A tryptophan sits between a proline and an isoleucine on one face of the target, a TrmH family RNA methyltransferase from a Saprospiraceae bacterium. It lies on a strand flanked by helices and loops rich in charged residues, and an 88-residue minibinder is modelled against this surface. Every structure and binding outcome here comes from prediction, and none from experiment.

Target sequence: MHTEKGEKSESLKFRKKQPSELSRLTPDAFARSEKHPIVLCADNIRSGHNIGSLFRIADAFSLESVLLGPQCASPPHPEILKTSLGAHQHVPWIQTEKMSEALSQLKDRGYSLIGIEQTAESVALDHFIPQKDAKYAFVFGHEVYGISQEILNCMDTCLEIPQSGVKHSINVSVAAGIVVWHALFASR

Starting binder: MLSEEELEELRKKRKELVEKLKELLPDFKKIRFGPGGDDEDDIDNYPVGRVSKSINSVKDYLEAFFIWLDFRRVDYRINKEEEKRAKQ

The two are predicted to dock like this:
């Protein structure tokens, strides 16, 4: 690939894009754009870093919103402000006093409630086939204790990410990125 | 691509959602949301990212939040269709 100079003394195998070559929405354009009908739900995630990362994921993939349980870190928490890099200002979000009530409202609105948790009944993520017109609420739990049993009882299904390493779990924000990517691109 | 009937049904739905929001958030015109500015269009000034726990009516805010999300989706579809028709 040739540069704008029209001369090339070396072959560019992979040229980094300039900032002007990146497609980026303004906050106003993002607010008016169509969103994927995916809600990221946090059940008792205490780390502001993990919550801030959920906001970045919702922004990056144009997800509908972020739903926070009552014990979650929430904006304007300093760690969220740092890690979200402004995403919390234009990604819709709400903190509920009772997660089960909020999840019930999502279900009434046609969302499938999907817990991301290692349970006896969990389906492996690579066997989950996202449906083209489906609406998903993905629920993530506490960094140590996972999703509370009360909230697990509200789920339509649970997914687990297949792993073969020494550790039994991965960071919740990393799990969210993997699940969201799969939901958006696995059915293509 | 929308028929006249489909567009009119969307406009009716948008009106119903706005009326529900006004019932749930009686002071919504006093609440600034979104990127900021002086636009008094109620649609762009509804809660975005700053709706938080309220002592008075947390359940109403939760319901209003989801209705507002529905409103955004419907309003977007209407505006896209109207823009297409204005170019013809």
């Amino acid at each position: 690939m040739h540069t704008e100079k029209g001369e090339k003394s070396e072959s560019l195998k992979f040229r980094k894009k300039q900032p002007s070559e990146l497609s980026r929405l303004t906050p106003d354009a993002f607010a008016r754009s169509e969103k994927h009908p995916i809600v990221l739900c946090a059940d008792n995630i205490r780390s502001g870093h993990n919550i801030g990362s959920l906001f970045r994921i919702a922004d990056a993939f144009s997800l509908e919103s972020v739903l926070l349980g009552p014990q979650c870190a929430s904006p304007p928490h300093p760690e969220i402000l740092k890690t979200s890099l402004g995403a919390h200002q234009h990604v819709p979000w709400i903190q509920t006093e009772k997660m089960s009530e909020a999840l019930s409202q999502l279900k009434d609105r046609g969302y499938s409630l999907i817990g991301i948790e290692q349970t006896a009944e969990s389906v492996a993520l690579d066997h989950f086939i996202p449906q083209k017109d489906a609406k998903y609420a993905f629920v993530f739990g506490h960094e140590v204790y996972g999703i509370s049993q009360e909230i697990l009882n509200c789920m339509d299904t649970c997914l687990e990410i297949p792993q073969s390493g020494v550790k039994h779990s991965i960071n919740v924000s990393v799990a969210a990125g993997i699940v969201v990517w799969h939901a958006l691109f696995a059915s293509r | 691509m929308l028929s006249e009937e489909e567009l009119e049904e969307l406009r009716k739905k948008r009106k119903e959602l706005v009326e529900k929001l006004k019932e749930l958030l009686p002071d919504f015109k006093k609440i600034r949301f979104g990127p900021g500015g002086d636009d008094e269009d109620d649609i762009d000034n509804y809660p975005v990212g700053r709706v938080s726990k309220s002592i008075n009516s947390v359940k109403d805010y939760l319901e209003a939040f989801f209705i507002w999300l529905d409103f955004r989706r419907v309003d977007y579809r209407i505006n896209k269709e109207e823009e297409k028709r204005a170019k013809q």

The starting binder leans mainly on its third helix. Its F65 rests against the target's P92, W93 and I94, its F66 lies along a neighbouring target helix, and its D70 and R73 form salt bridges with the target's R109 and E64. Each variant is compared with the parent sequence, meaning the best design up to that point. All changes are made in the binder.

## Variant 1: V48F

V48F is expected to make little difference and is not kept. The valine, on the second helix, has no steady contact with the target, and phenylalanine only grazes the target's W93. The ring apparently buries too little surface to matter.

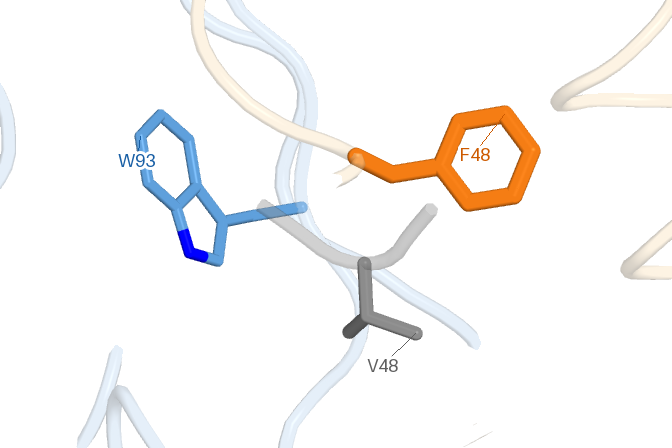
V48F near W93, with the old binder overlaid on the new pose, the old side chain in gray, the new one in orange and the target residue in blue. Dashes in these pictures mark polar contacts in a single prediction; the text counts only contacts that most of the models share.

## Variant 2: R73Y

R73Y is expected to hurt, so arginine stays. On the third helix, R73 pairs with the target's E64, although it also lies near the like-charged K135. Tyrosine gives up that salt bridge and merely brushes the target's E34 as the binder moves. The lost charge pair, the bulky ring or both may be responsible.

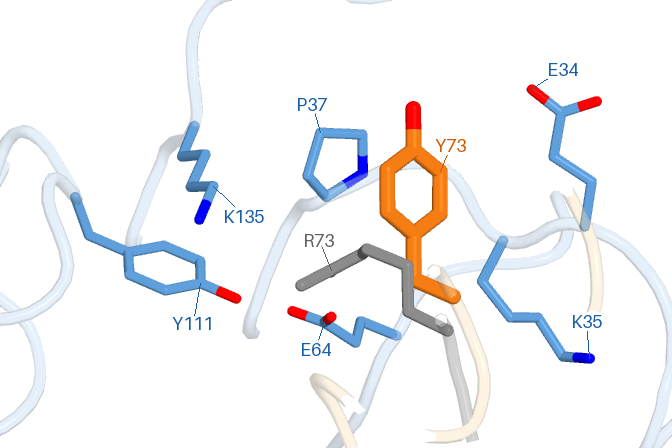
R73Y with nearby target residues, including E34, E64 and K135.

## Variant 3: F65V

Changing F65 to valine is expected to hurt badly and is rejected. The phenylalanine covers the target's S65, P92, W93 and I94, whereas the valine variant cannot be placed reliably at all. A short, branched side chain probably cannot span this largely nonpolar patch.

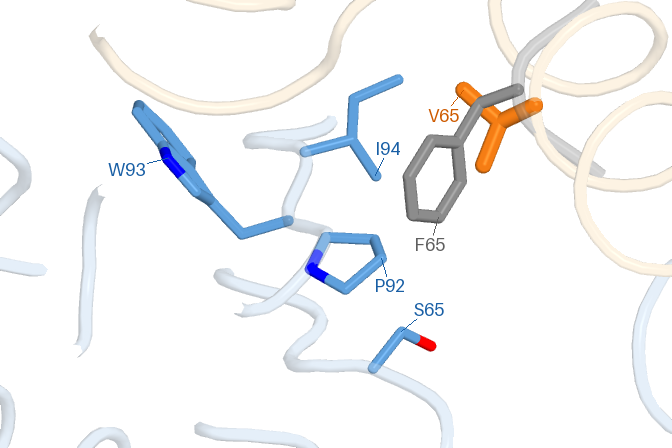
F65V beside the target's S65, P92, W93 and I94.

## Variant 4: F65W

F65W is expected to hurt, and the parent sequence stands. Of the patch that phenylalanine covers, tryptophan holds only the target's I94. The binder's L69 also leaves the target's P92, and D44 replaces Y76 against the target's R32. In these surroundings, the larger ring seems to seat poorly.

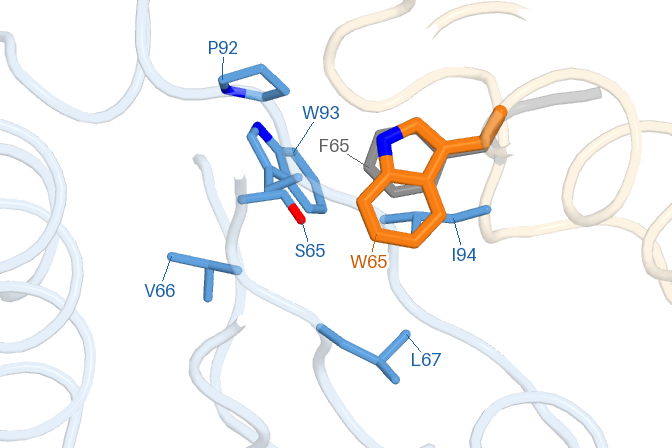
F65W among target residues including P92, W93 and I94.

## Variant 5: R50N

With R50N, no real effect is expected, and the change is dropped. The arginine, on the second helix, only skims the target's W93, so little is lost when asparagine makes no lasting contact. Elsewhere, the binder's Y76 trades its contact with the target's R32 for a hydrogen bond to E34.

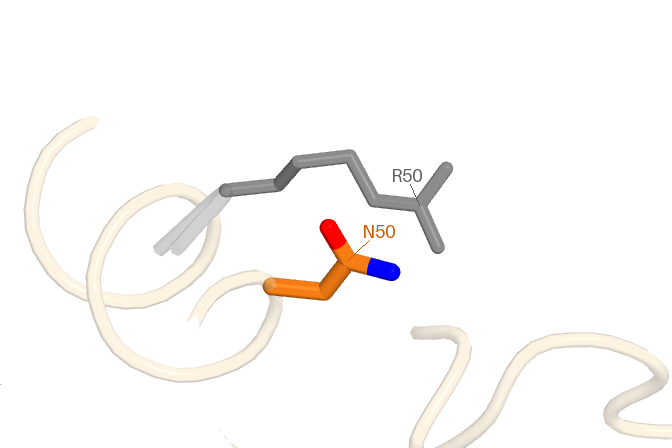
R50N with the old binder overlaid on the new pose and no target residue close enough to draw.

## Variant 6: K59Y and F66T

Together, K59Y and F66T are expected to hurt severely, and both are discarded. In the parent sequence, loop residue K59 hardly reaches the target's E101, while F66 lies against the target's Q105, L106 and R109. The variant has no dependable binding geometry. Losing the ring's broad contact is the likelier cause, but the pair does not isolate it.

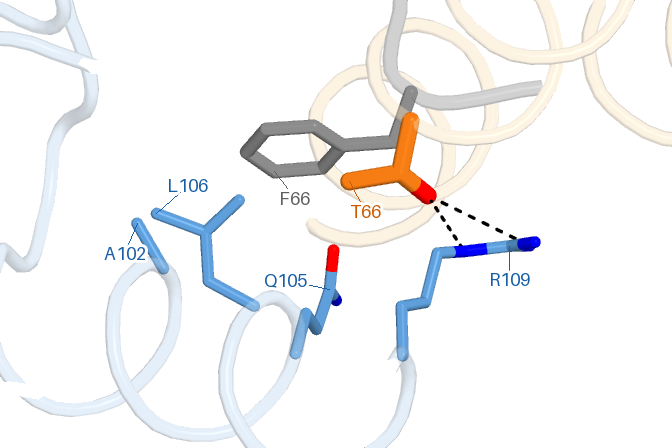
F66T facing the target's A102, Q105, L106 and R109.

## Variant 7: Y76A

Y76A is expected to help and enters the parent sequence. On the third helix, tyrosine lies across the target's R32, S33 and E34, and alanine keeps the latter two. Meanwhile, the binder's L69 reaches the target's S65, R72 meets P92, and K80 forms a salt bridge with E34. Removing bulk may let the whole helix settle more closely.

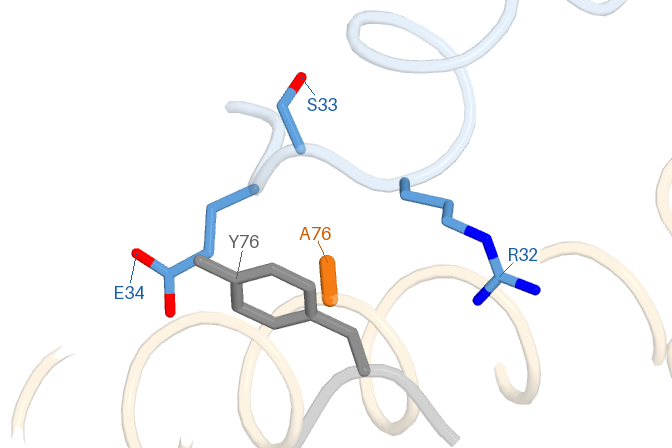
Y76A next to the target's R32, S33 and E34.

## Variant 8: F65W and N79Y

The combination of F65W and N79Y is expected to help, and both are carried forward. Tryptophan now covers the target's P92, W93 and I94, though not its S65. At binder position 79, tyrosine turns a glancing contact with the target's R32 into real packing, as suits a flat ring beside an arginine.

The binder repositions, with L62 leaving the target's I94 and Q105, L69 leaving P92, and R14 nearing the like-charged R32. F65W alone was unfavorable earlier, so its fit seems to depend on context. A76, Y79 or both could supply that context, and neither new change can be credited separately.

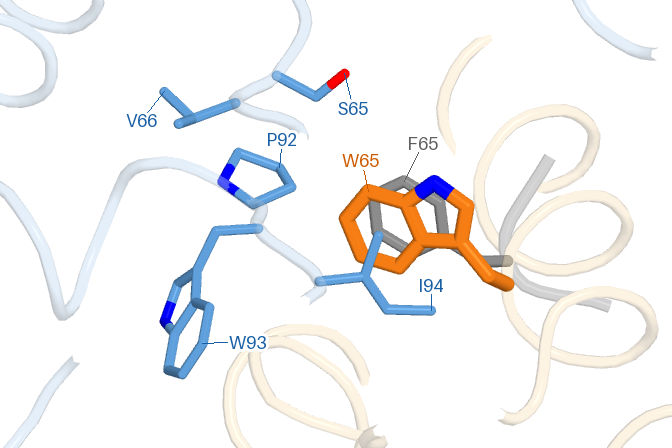
F65W with target residues including P92, W93 and I94.

## Variant 9: I55V

I55V is expected to be neutral and is set aside. This second-helix isoleucine has no stable target contact, and valine just brushes the target's K98 in a shifted pose. Trimming a side chain that is not engaged appears to cost little.

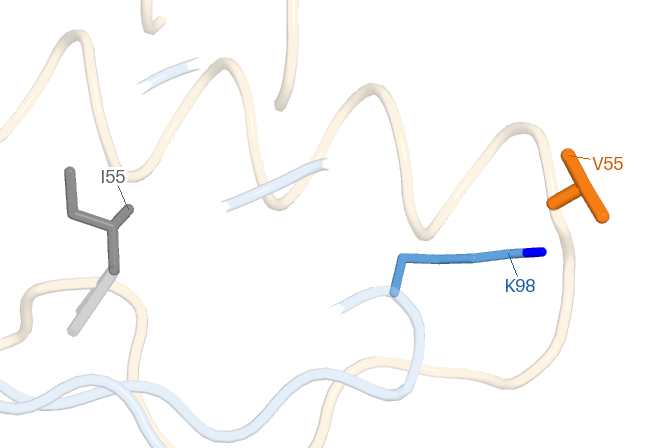
I55V near the target's K98, with the old binder overlaid on the new pose.

## Variant 10: A76K

A76K is expected to hurt greatly, so alanine remains. It fits against the target's S33 and E34, whereas lysine leaves the complex without a trustworthy model. Although E34 might seem to invite a positive charge, the target's R32 and K35 are also close. Since alanine outperforms tyrosine too, limited room is a plausible explanation.

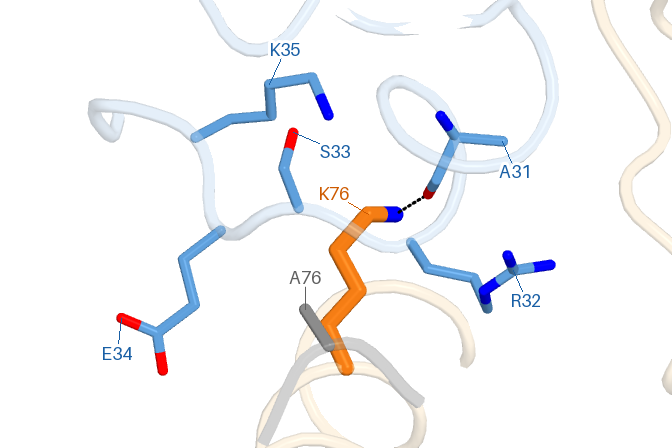
A76K beside the target segment from A31 to K35.

## Variant 11: R73L

Little change is expected from R73L, and it is not adopted. Leucine scarcely reaches the target's E64, losing arginine's salt bridge there and its hydrogen bond to Y111, but also removing a positive charge near R109 and K135. As the binder shifts, its Y61 hydrogen-bonds to the target's T96 and its K80 rests against E34. These effects may cancel. The salt bridge thus looks dispensable here, and its loss may not fully explain the R73Y result.

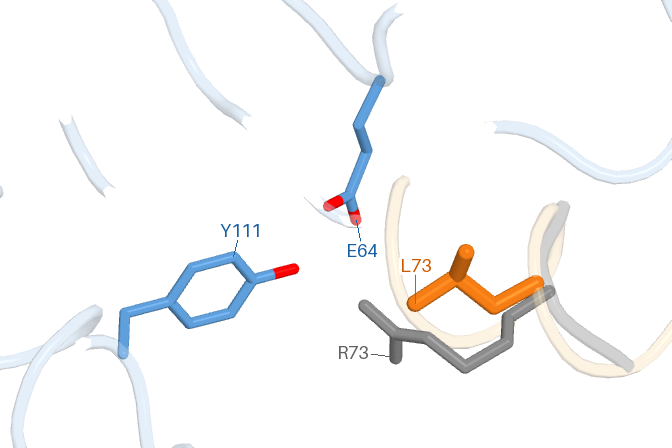
R73L with the target's E64 and Y111.

## Variant 12: N56D

N56D is expected neither to help nor to hurt, and asparagine is retained. The binder moves, but neither side chain at this second-helix position holds a target contact, so the added charge has no evident partner.

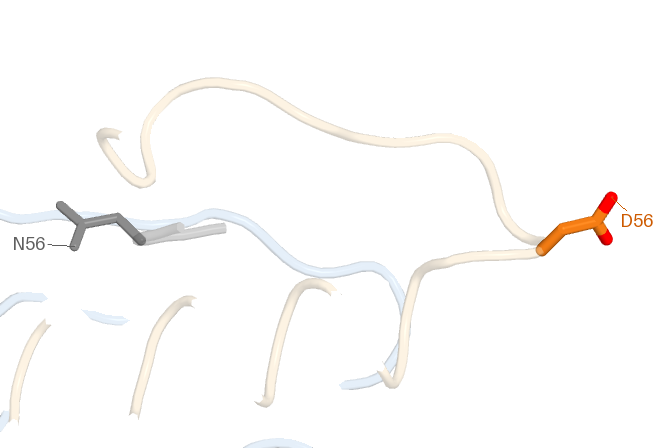
N56D with the old binder overlaid on the new pose and no target residue within drawing range.

## Variant 13: R72K

For R72K, the expected effect is negligible, and the parent sequence is unchanged. Lysine preserves arginine's hydrogen bond from the third helix to the backbone of the target's A31. It loses packing against the target's A31 and P92 but escapes the like-charged K35, perhaps an even trade.

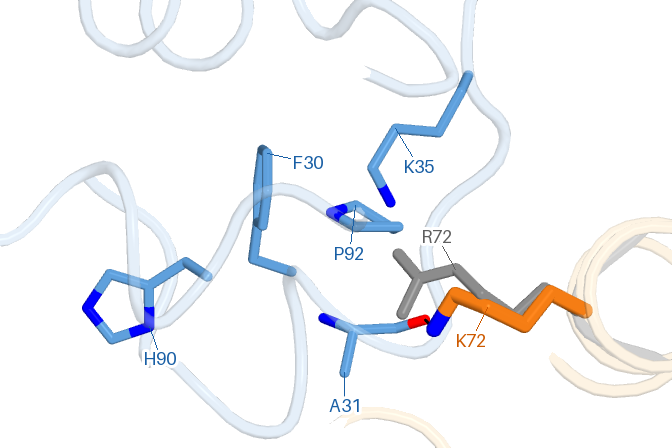
R72K among target residues including A31, K35 and P92.

## Variant 14: N56A

N56A is expected to leave binding much as it is and is passed over. Like asparagine and aspartate, alanine does not engage the target in this arrangement. The binder's L69 regains contact with the target's P92, without apparent benefit.

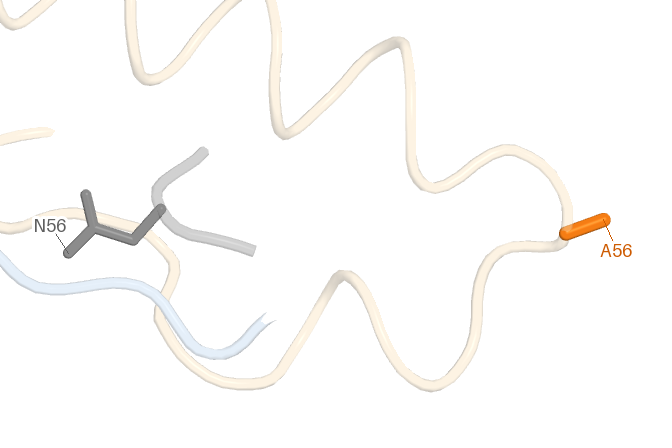
N56A with the old binder overlaid on the new pose and no target residue near enough to show.

## Variant 15: D60E and D75L

Making D60E and D75L together is expected to have little net effect, and neither is kept. Loop position 60 stays clear of the target, while leucine at 75 removes a salt bridge with the target's R32. The binder shifts: its R72 leaves the target's P92, its R14 moves away from R32, its K59 meets E101, and both K59 and E63 make backbone hydrogen bonds to Q105. The gains may offset the losses.

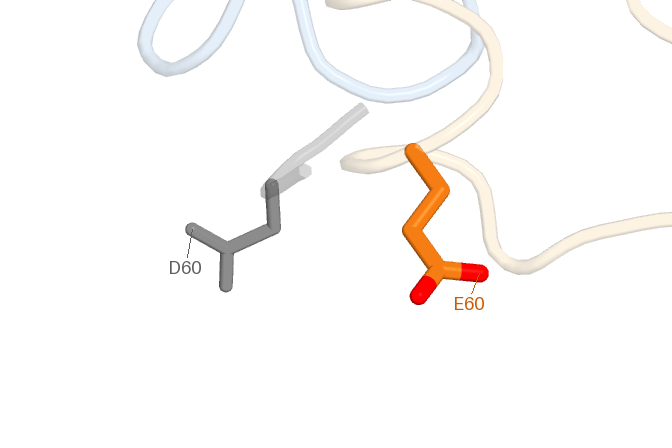
D60E with the old binder overlaid on the new pose and no target residue close enough to include.

## Variant 16: L69S

L69S is expected to help and joins the parent sequence. The third-helix leucine only grazes the target's E64 and S65, and serine only grazes E64, so local contacts do not explain the gain. The larger difference is a repositioning that brings in the second helix. The binder's V48 settles against the target's H90 and P92, and G49 forms a backbone-to-backbone hydrogen bond with Q89, while R72 withdraws from A31 and K35. A smaller side chain may make room for this arrangement.

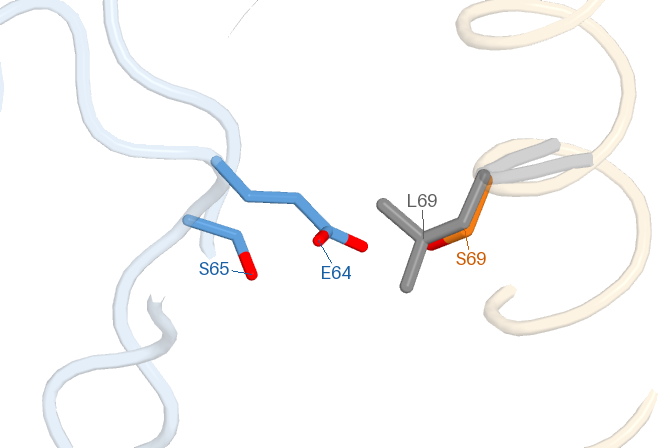
L69S beside the target's E64 and S65.

## Variant 17: G49Q

Replacing G49 with glutamine is expected to hurt, so glycine stays. Glutamine hydrogen-bonds to the target's W93 and H88 backbone and lies against Q89 and W93, in place of glycine's backbone bond to Q89. However, the binder's V48 loses the target's H90, and its S52 and N56 stop packing against W93. New contacts from the binder's Y61 to the target's I94 and from F66 to A102 do not compensate. The added side chain probably props the second helix away from the strand.

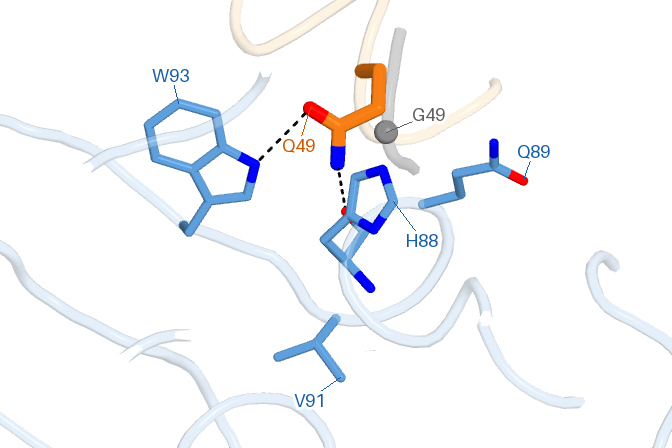
G49Q with the target's H88, Q89, V91 and W93.

## Variant 18: I55G and W65F

I55G with W65F is expected to hurt, and neither is taken up. I55 by now rests on the target's I94, a contact that glycine loses. Phenylalanine covers the same patch as tryptophan, the target's S65, P92, W93 and I94.

The binder shifts, regaining contacts from V58, L62 and R72 to the target's E97, I94 and A31, respectively. But its G49 loses the bond to Q89, and its S52 lets go of W93. Glycine, which also tends to destabilize helices, is a reasonable suspect, though the two changes cannot be separated.

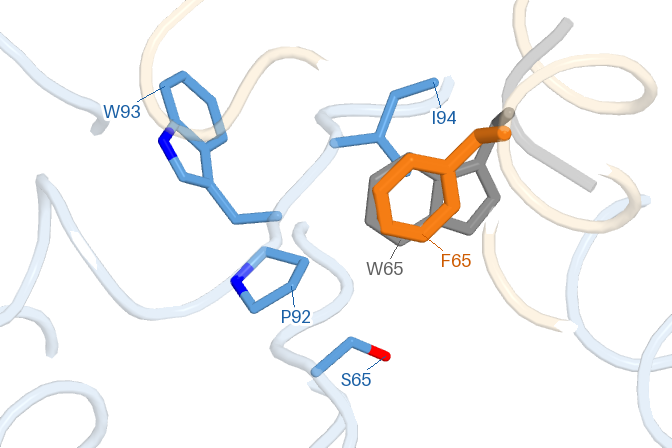
W65F against the target's S65, P92, W93 and I94.

## What the target favors

The best design overall is variant 16, which carries F65W, L69S, Y76A and N79Y. It has a confidently modelled interface and is predicted to bind far better than the starting binder.

Final binder: MLSEEELEELRKKRKELVEKLKELLPDFKKIRFGPGGDDEDDIDNYPVGRVSKSINSVKDYLEAWFIWSDFRRVDARIYKEEEKRAKQ

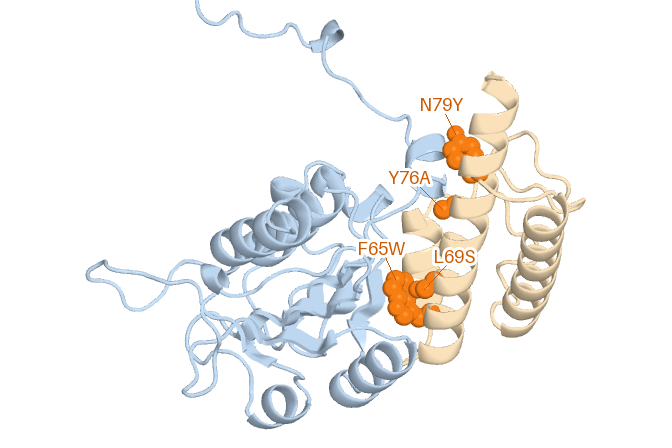
The whole final complex, with the target in pale blue, the binder in pale orange and the side chains that differ from the start as orange spheres.

The predictions favor a large aromatic side chain at binder position 65, covering the target's P92, W93 and I94. Phenylalanine or tryptophan can serve, depending on the surroundings. Beside it, F66 covers the target's Q105, L106 and R109, and Y79 lies against R32, although neither residue's contribution is tested alone.

Small residues are favored at binder positions 69 and 76, along with glycine at 49. In the resulting pose, the second helix follows the target strand: V48 meets P92, I55 meets I94, and S52 and N56 hydrogen-bond to the W93 backbone. Neutral results obtained at 48, 55 and 56 before this helix engaged may therefore no longer apply.

Salt bridges surround this core, joining the binder's K59, D70, R73, D75 and K80 to the target's E97, R109, E64, R32 and E34, respectively. Those from R73 and D75 appear replaceable when other contacts compensate. The predictions argue against valine at 65, long or bulky side chains at 76, tyrosine at 73 and glutamine at 49, and they caution against changes that strip the nonpolar contacts at 55 or 66.